Side-chain replacements in a nanobody directed at a cupin domain

The target is a cupin domain-containing protein from Betaproteobacteria.

Target sequence: MSKIVVVKNPSQEKLNELGVSKWAIWEKEVSKFPIDFGSTECAYVLDGEILVTPKGGEPVRIVAGDLVAFHAGLDSQWEVIKPLRKHYSYDFPNGF

Starting nanobody, numbered sequentially rather than by an antibody scheme: EVQLVESGGGLVQAGGSLRLSCVASGITGTWDDLAWYRQPPGNERDWVATIFGTKTIYADSVKGRFTVSRDNAKNTLYLQMNSLEPEDTATYYCWDKKRLIWGQGTLVTVSS

In silico complex, binder last:
Amino acid sequence: MSKIVVVKNPSQEKLNELGVSKWAIWEKEVSKFPIDFGSTECAYVLDGEILVTPKGGEPVRIVAGDLVAFHAGLDSQWEVIKPLRKHYSYDFPNGF
Amino acid sequence: EVQLVESGGGLVQAGGSLRLSCVASGITGTWDDLAWYRQPPGNERDWVATIFGTKTIYADSVKGRFTVSRDNAKNTLYLQMNSLEPEDTATYYCWDKKRLIWGQGTLVTVSS
């Protein structure tokens, strides 16, 4: 079962329902690093490009306009290919 | 350069309590999205708790026994551990996810 779920170019209505505009901002320059997720993170990518590879899994490409869930228990290796700017939160409505 | 230093670990009997501290130095800007992890002997590092804004989130194995908190004036993250069990034996690490920085760890040993 995939621990990374990507929704390409979600509607503004969906983003409003989630409250994305109120979420924190995270930025990261071109780099590589591991991230393990203890709890589910939902993110909306404003700018940039990353490749996220789950331990033992296939790499997932994520770009500006993507809404993504990184589900609890995900151990991953990140590569920031283009400087990243994203909204993110651990506190969001069900249904993602 | 930001550094995180944990303290407060030690040997405690089952049923006991400990409070861990993680002191950050070199912080500029907000200090948020912080976590405690632990690494039991011979095992991988496991998530324990996260503090994010006003929210606290806990692994199921520690809910009701552990409490994460912070003192922003002192740049210190705390983990209050109650009702300790031998399975809580681990090196406990402070994690600043925003900056991708780990502390050095503090050892907690819970004897039966």

Every structure and binding outcome described here comes from a prediction, and none is measured.

Trial 1 changes the binder from K to V at position 97, in CDR3. According to the prediction, the variant binds far worse than the starting design, which remains the incumbent. K97 forms a salt bridge with target E41 and a hydrogen bond to target Y90. Valine is short and nonpolar and can supply neither, which may explain why the variant has no reliable bound pose.

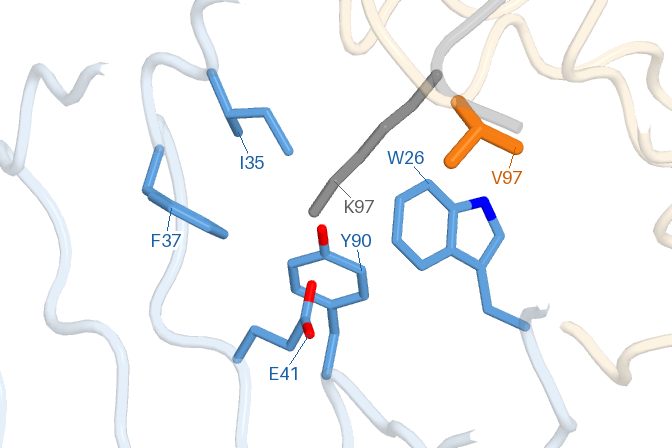
K to V at position 97, with the old side chain in gray, the new one in orange, and target W26, I35, F37, E41 and Y90 in blue. In every panel, a dashed line is a polar contact in that particular model; the text counts only contacts that most of the models share.

Trial 2 tries F to D at position 52, in CDR2, with K to H at position 97; modelled binding drops sharply. In the incumbent, F52 rests against target A24, Y88, S89 and Y90. Aspartate brings a charge to that aromatic patch, while histidine is shorter than lysine and usually neutral. The variant cannot be placed with confidence, and either replacement could be responsible.

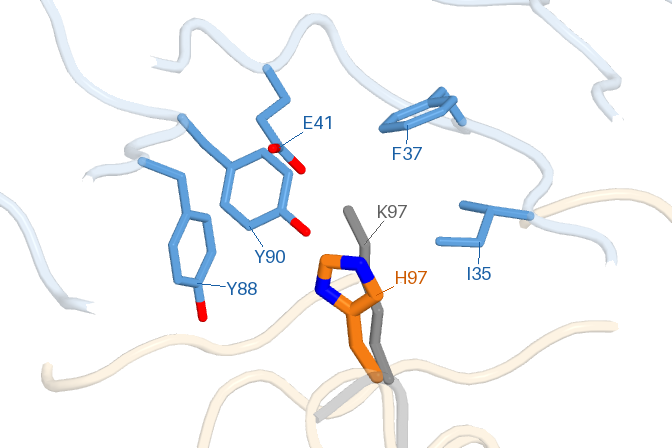
K to H at position 97, overlaid on the earlier pose, near target E41, Y88 and Y90.

For trial 3, D to H at position 33 and K to G at position 97, the model expects binding to fall steeply. Binder D33, in CDR1, lies against target Y88 and Y90 and hydrogen-bonds to both. Histidine alters the size and charge of this acceptor, and glycine removes the side chain that reaches target E41. No dependable complex emerges, and the two effects cannot be separated.

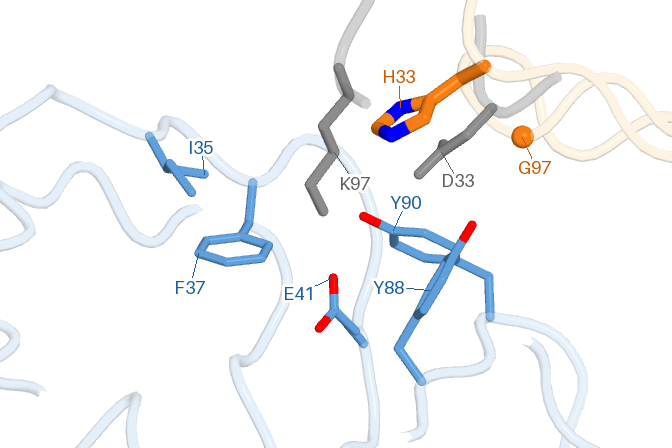
D to H at position 33 and K to G at position 97, near target E41, Y88 and Y90.

Trial 4 introduces L to Q at position 100, in CDR3. The variant is predicted to bind far worse than the incumbent. Binder L100 sits among target W26, K28, F33 and I35, a largely hydrophobic group. With glutamine the pose becomes uncertain, suggesting that a polar amide is a poor substitute for leucine on this surface.

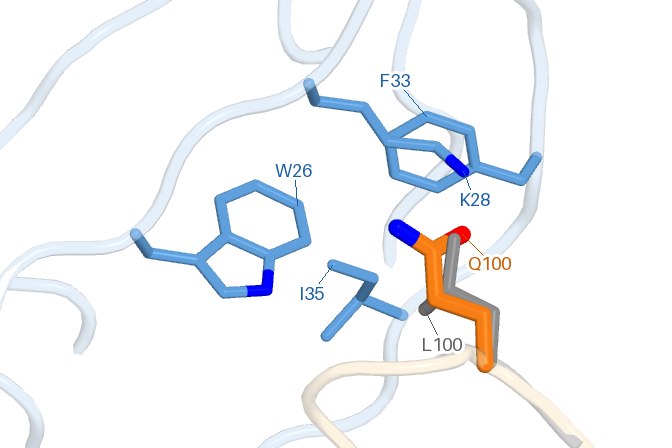
L to Q at position 100, overlaid on the earlier pose, with target W26, K28, F33 and I35.

Trial 5 tests K to Q at position 97 with L to Y at position 100; binding drops heavily, per the model. Glutamine can donate hydrogen bonds but lacks the charge to pair with target E41. Tyrosine may be too bulky for the space leucine occupies beside target F33 and I35. Without a trustworthy pose, both explanations remain inferences.

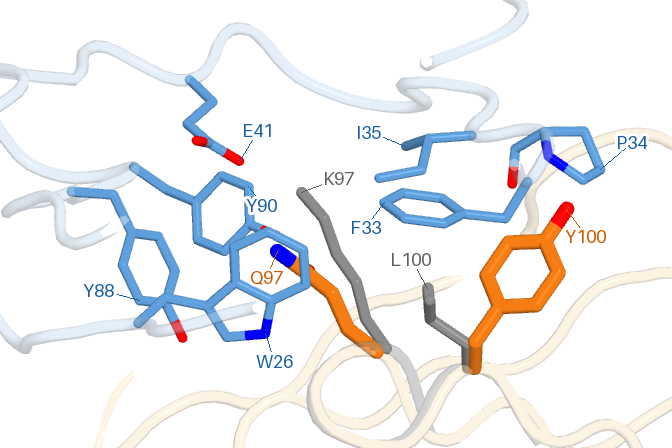
K to Q at position 97 and L to Y at position 100, overlaid on the earlier pose, near target W26, F33 and E41.

For trial 6, K to I at position 97, the model expects a large fall in binding. Isoleucine offers more hydrocarbon than valine, yet the nanobody again has no settled placement. Nonpolar bulk apparently cannot make up for the bonds that lysine forms with target E41 and Y90.

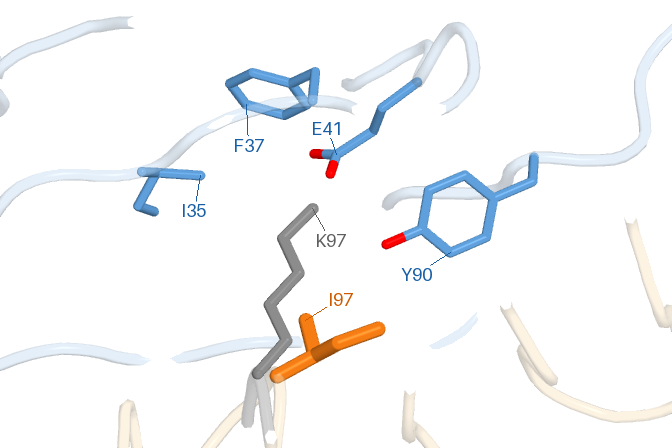
K to I at position 97, overlaid on the earlier pose, with target I35, F37, E41 and Y90.

Trial 7 combines K to R at position 55, in CDR2, with L to N at position 100. According to the prediction, this variant binds far worse than the incumbent. Binder K55 forms a salt bridge with target D91, which arginine could in principle preserve. Asparagine, polar like the glutamine of trial 4, is the likelier cause, although the pose is unresolved and neither replacement is isolated.

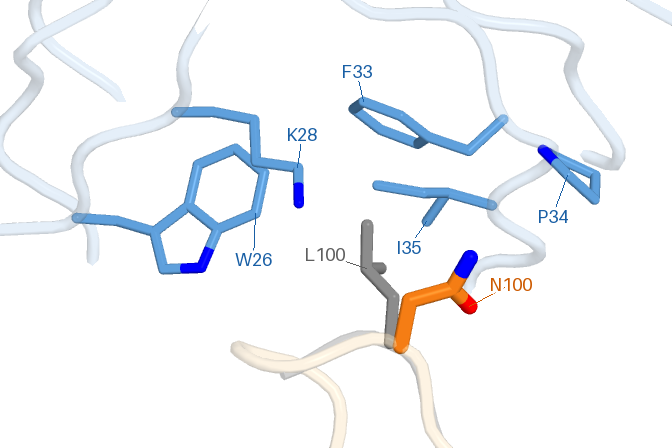
L to N at position 100, overlaid on the earlier pose, near target W26, K28, F33 and I35.

Trial 8 tries K to G at position 97 with L to Y at position 100; computed binding drops steeply. The pair removes the charged partner of target E41 and enlarges the side chain facing target F33 and I35. No credible complex results. Since other replacements of K97 are damaging alone, this says little about the tyrosine itself.

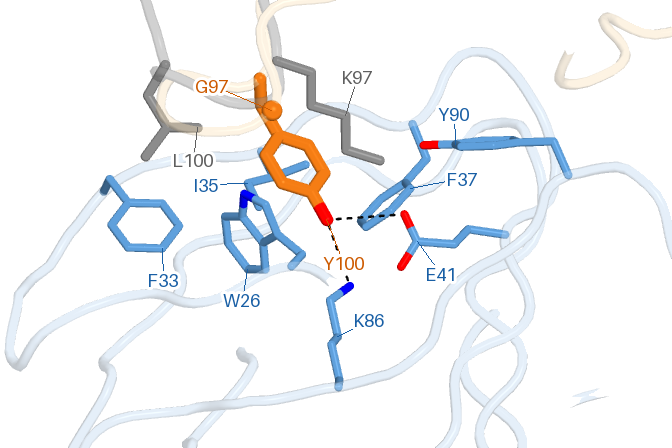
K to G at position 97 and L to Y at position 100, near target W26, F33, E41 and Y90.

For trial 9, F to L at position 52 and L to F at position 100, the model expects binding to fall far below that of the incumbent. Both positions stay hydrophobic, but the bound arrangement becomes uncertain. Shape may therefore matter: leucine could cover less of target Y88 and Y90, or phenylalanine could crowd target W26, F33 and I35.

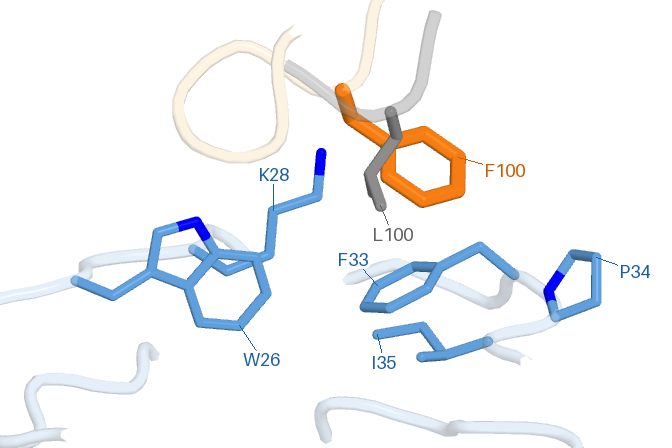
L to F at position 100, with target W26, K28, F33, P34 and I35.

Trial 10 pairs D to H at position 33 with K to R at position 98. Predicted binding is far worse, so the starting design is still the incumbent. Binder K98 touches target W26 and makes a backbone hydrogen bond to it, which arginine could plausibly retain. Suspicion falls more on the loss of D33 and its bonds to target Y88 and Y90, but there is no firm pose or single replacement to confirm this.

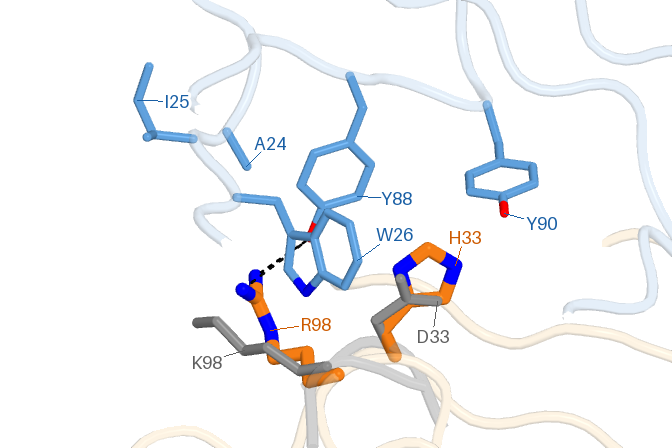
D to H at position 33 and K to R at position 98, near target W26, Y88 and Y90.

Trial 11 tests D to E at position 32 with I to L at position 57; binding rises, per the model, and both replacements enter the incumbent. Binder position 32 has no consistent target contact before or after. L57 keeps the contact of I57 with target Y90 but not that with S39. Elsewhere, binder K98 loses its contacts with target W26, and binder K97 comes near the like charge of target K86. These changes do not explain the gain, and neither replacement can be credited alone.

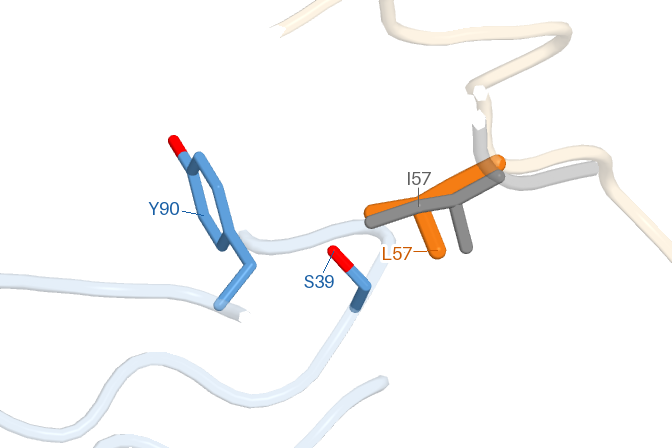
I to L at position 57, with target S39 and Y90.

For trial 12, L to Y at position 57, the model expects binding to hold about level, so L57 stays. Tyrosine still meets target Y90 and adds packing and a hydrogen bond with target D91. Meanwhile, binder F52 loses touch with target S89, and binder K97 no longer lies close to target K86. The changes may offset one another; an extra hydrogen bond need not improve a design.

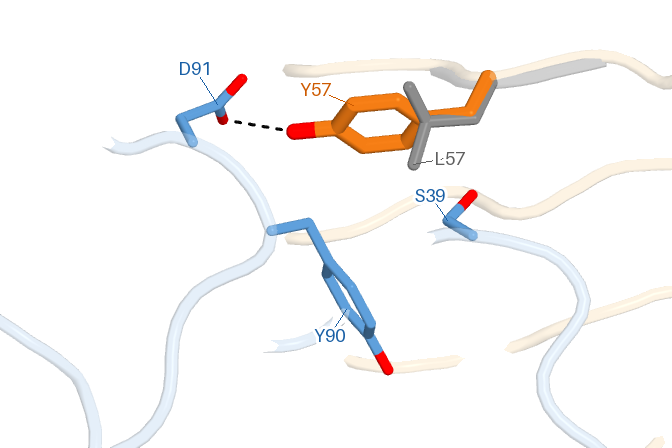
L to Y at position 57, with target S39, Y90 and D91.

Trial 13 introduces D to W at position 33 and K to N at position 55. The prediction has this variant binding far worse than the incumbent. Tryptophan puts a large ring where a small carboxylate bonds to target Y88 and Y90, and neutral asparagine cannot keep the salt bridge to target D91. Either could account for the lack of a well-defined complex.

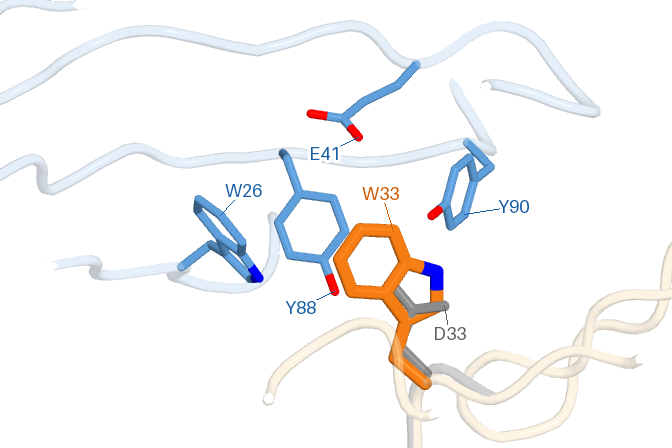
D to W at position 33, overlaid on the earlier pose, with target W26, E41, Y88 and Y90.

Trial 14 tries W to L at position 95; modelled binding drops sharply, and W95 is retained. This CDR3 tryptophan only grazes target I35, and leucine makes no lasting contact. Other residues register the change: binder D33 loses its hydrogen bond and packing with target Y90, and binder F52 parts from target A24, although binder K98 regains its backbone bond to target W26. W95 therefore probably supports the shape of the binding loops.

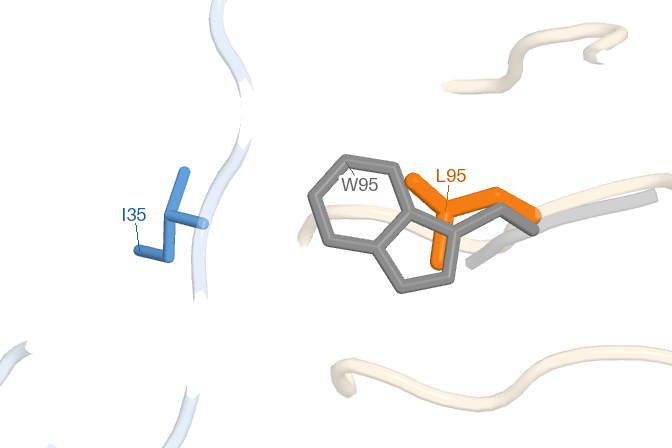
W to L at position 95, with target I35.

For trial 15, F to Q at position 52 and R to S at position 99, the model expects binding to rise, and the variant becomes the incumbent. Q52 hydrogen-bonds to target Y88 and lies against Y90, giving up A24 and S89. Binder K97 gains packing with target W26 and Y88, loses its hydrogen bond to Y90 and is no longer near K86. Binder position 99 only brushes target K28 with either side chain. This trial alone cannot show which replacement helps.

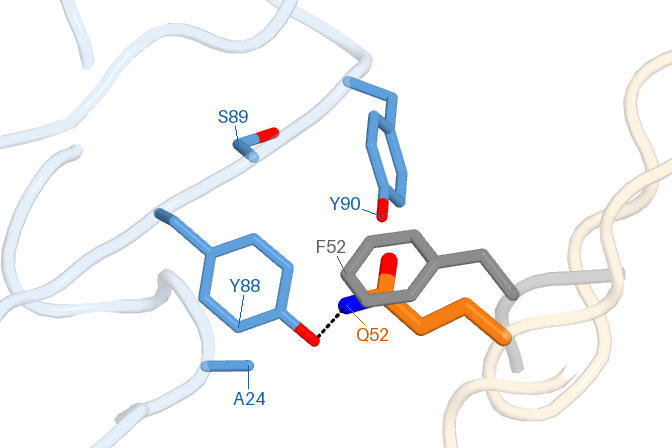
F to Q at position 52, with target A24, Y88, S89 and Y90.

Trial 16 makes the replacement Q to F at position 52, keeping S99. According to the prediction, the variant binds better than the incumbent and takes its place. F52 again covers target A24, Y88, S89 and Y90, while binder K97 trades its packing with target Y88 for the hydrogen bond to Y90. This design differs from that of trial 11 only at position 99, so S99 accounts for the gain over it. Removing a positive charge near target K28 may help, though so faint a contact leaves the reason uncertain.

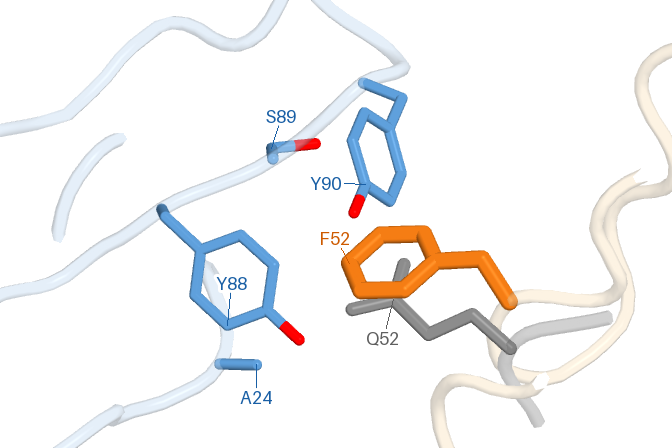
Q to F at position 52, with target A24, Y88, S89 and Y90.

Trial 17 tests L to E at position 100; binding drops heavily, per the model, and leucine stays. In the incumbent, L100 nestles against target K28, F33 and I35. Glutamate might in principle pair with that lysine, but no convincing pose appears. As with glutamine, a polar group seems ill suited to the neighboring hydrophobic side chains.

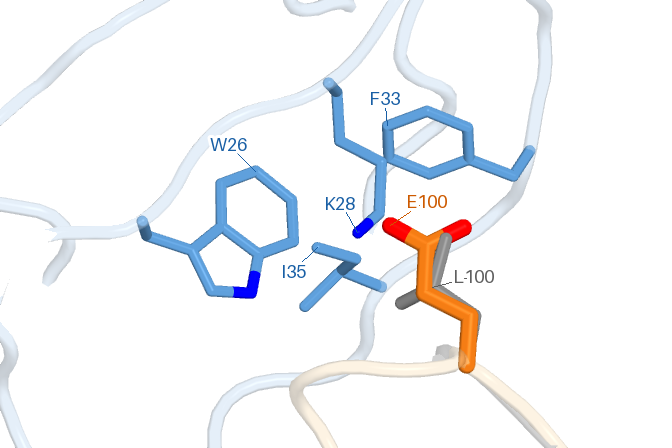
L to E at position 100, overlaid on the earlier pose, with target W26, K28, F33 and I35.

For trial 18, K to D at position 97, the model expects a steep fall in binding, leaving the incumbent unchanged. There, K97 has packing and a backbone hydrogen bond with target W26, besides its bonds to E41 and Y90. The variant cannot be positioned reliably. Aspartate is shorter and would probably repel target E41, consistent with a need for a long, positively charged side chain.

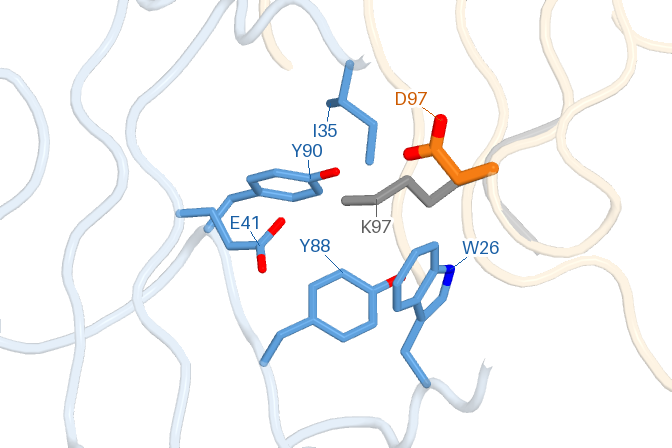
K to D at position 97, overlaid on the earlier pose, near target W26, E41, Y88 and Y90.

The best design overall is that of trial 16, which carries D to E at position 32, I to L at position 57 and R to S at position 99. It is predicted to bind far better than the starting nanobody, with a confidently modelled interface.

Final sequence: EVQLVESGGGLVQAGGSLRLSCVASGITGTWEDLAWYRQPPGNERDWVATIFGTKTLYADSVKGRFTVSRDNAKNTLYLQMNSLEPEDTATYYCWDKKSLIWGQGTLVTVSS

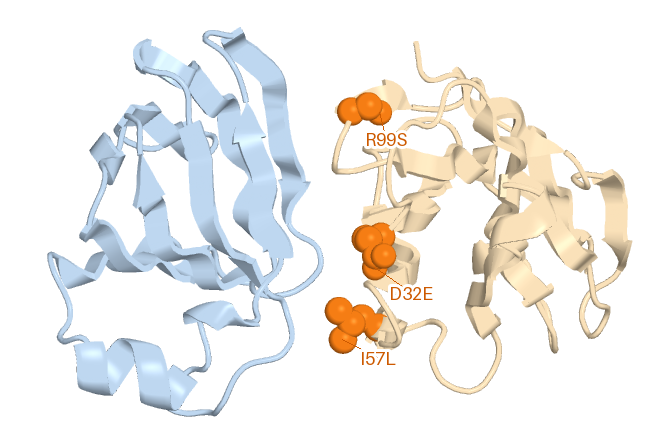
The whole final complex, with the target in pale blue, the binder in pale orange and the side chains that differ from the start as orange spheres.

Against this target, the predictions most clearly favor lysine at binder position 97, reaching target E41 and Y90, and leucine at position 100, against target K28, F33 and I35. Phenylalanine is preferred to glutamine at position 52, where it spans target A24 and Y88 to Y90. Tryptophan is favored at position 95 despite its slight direct contact, and serine is preferred to arginine at 99. Position 57 accepts leucine or tyrosine, while the benefit of E32 and L57 is established only as a pair.

Binder D33, bonded to target Y88 and Y90, and binder K55, paired with target D91, appear worth keeping, although they are replaced only in combinations. The framework adds contacts that no trial probes: Y37 with the backbone of target D36, W47 with target G38 and S39, and E44 with target K55, near the like charge of target D75. The predictions argue against removing or reversing the charge at position 97, placing polar or acidic residues at 100 and shrinking W95 to leucine, and, less certainly, against large rings at 33 or 100.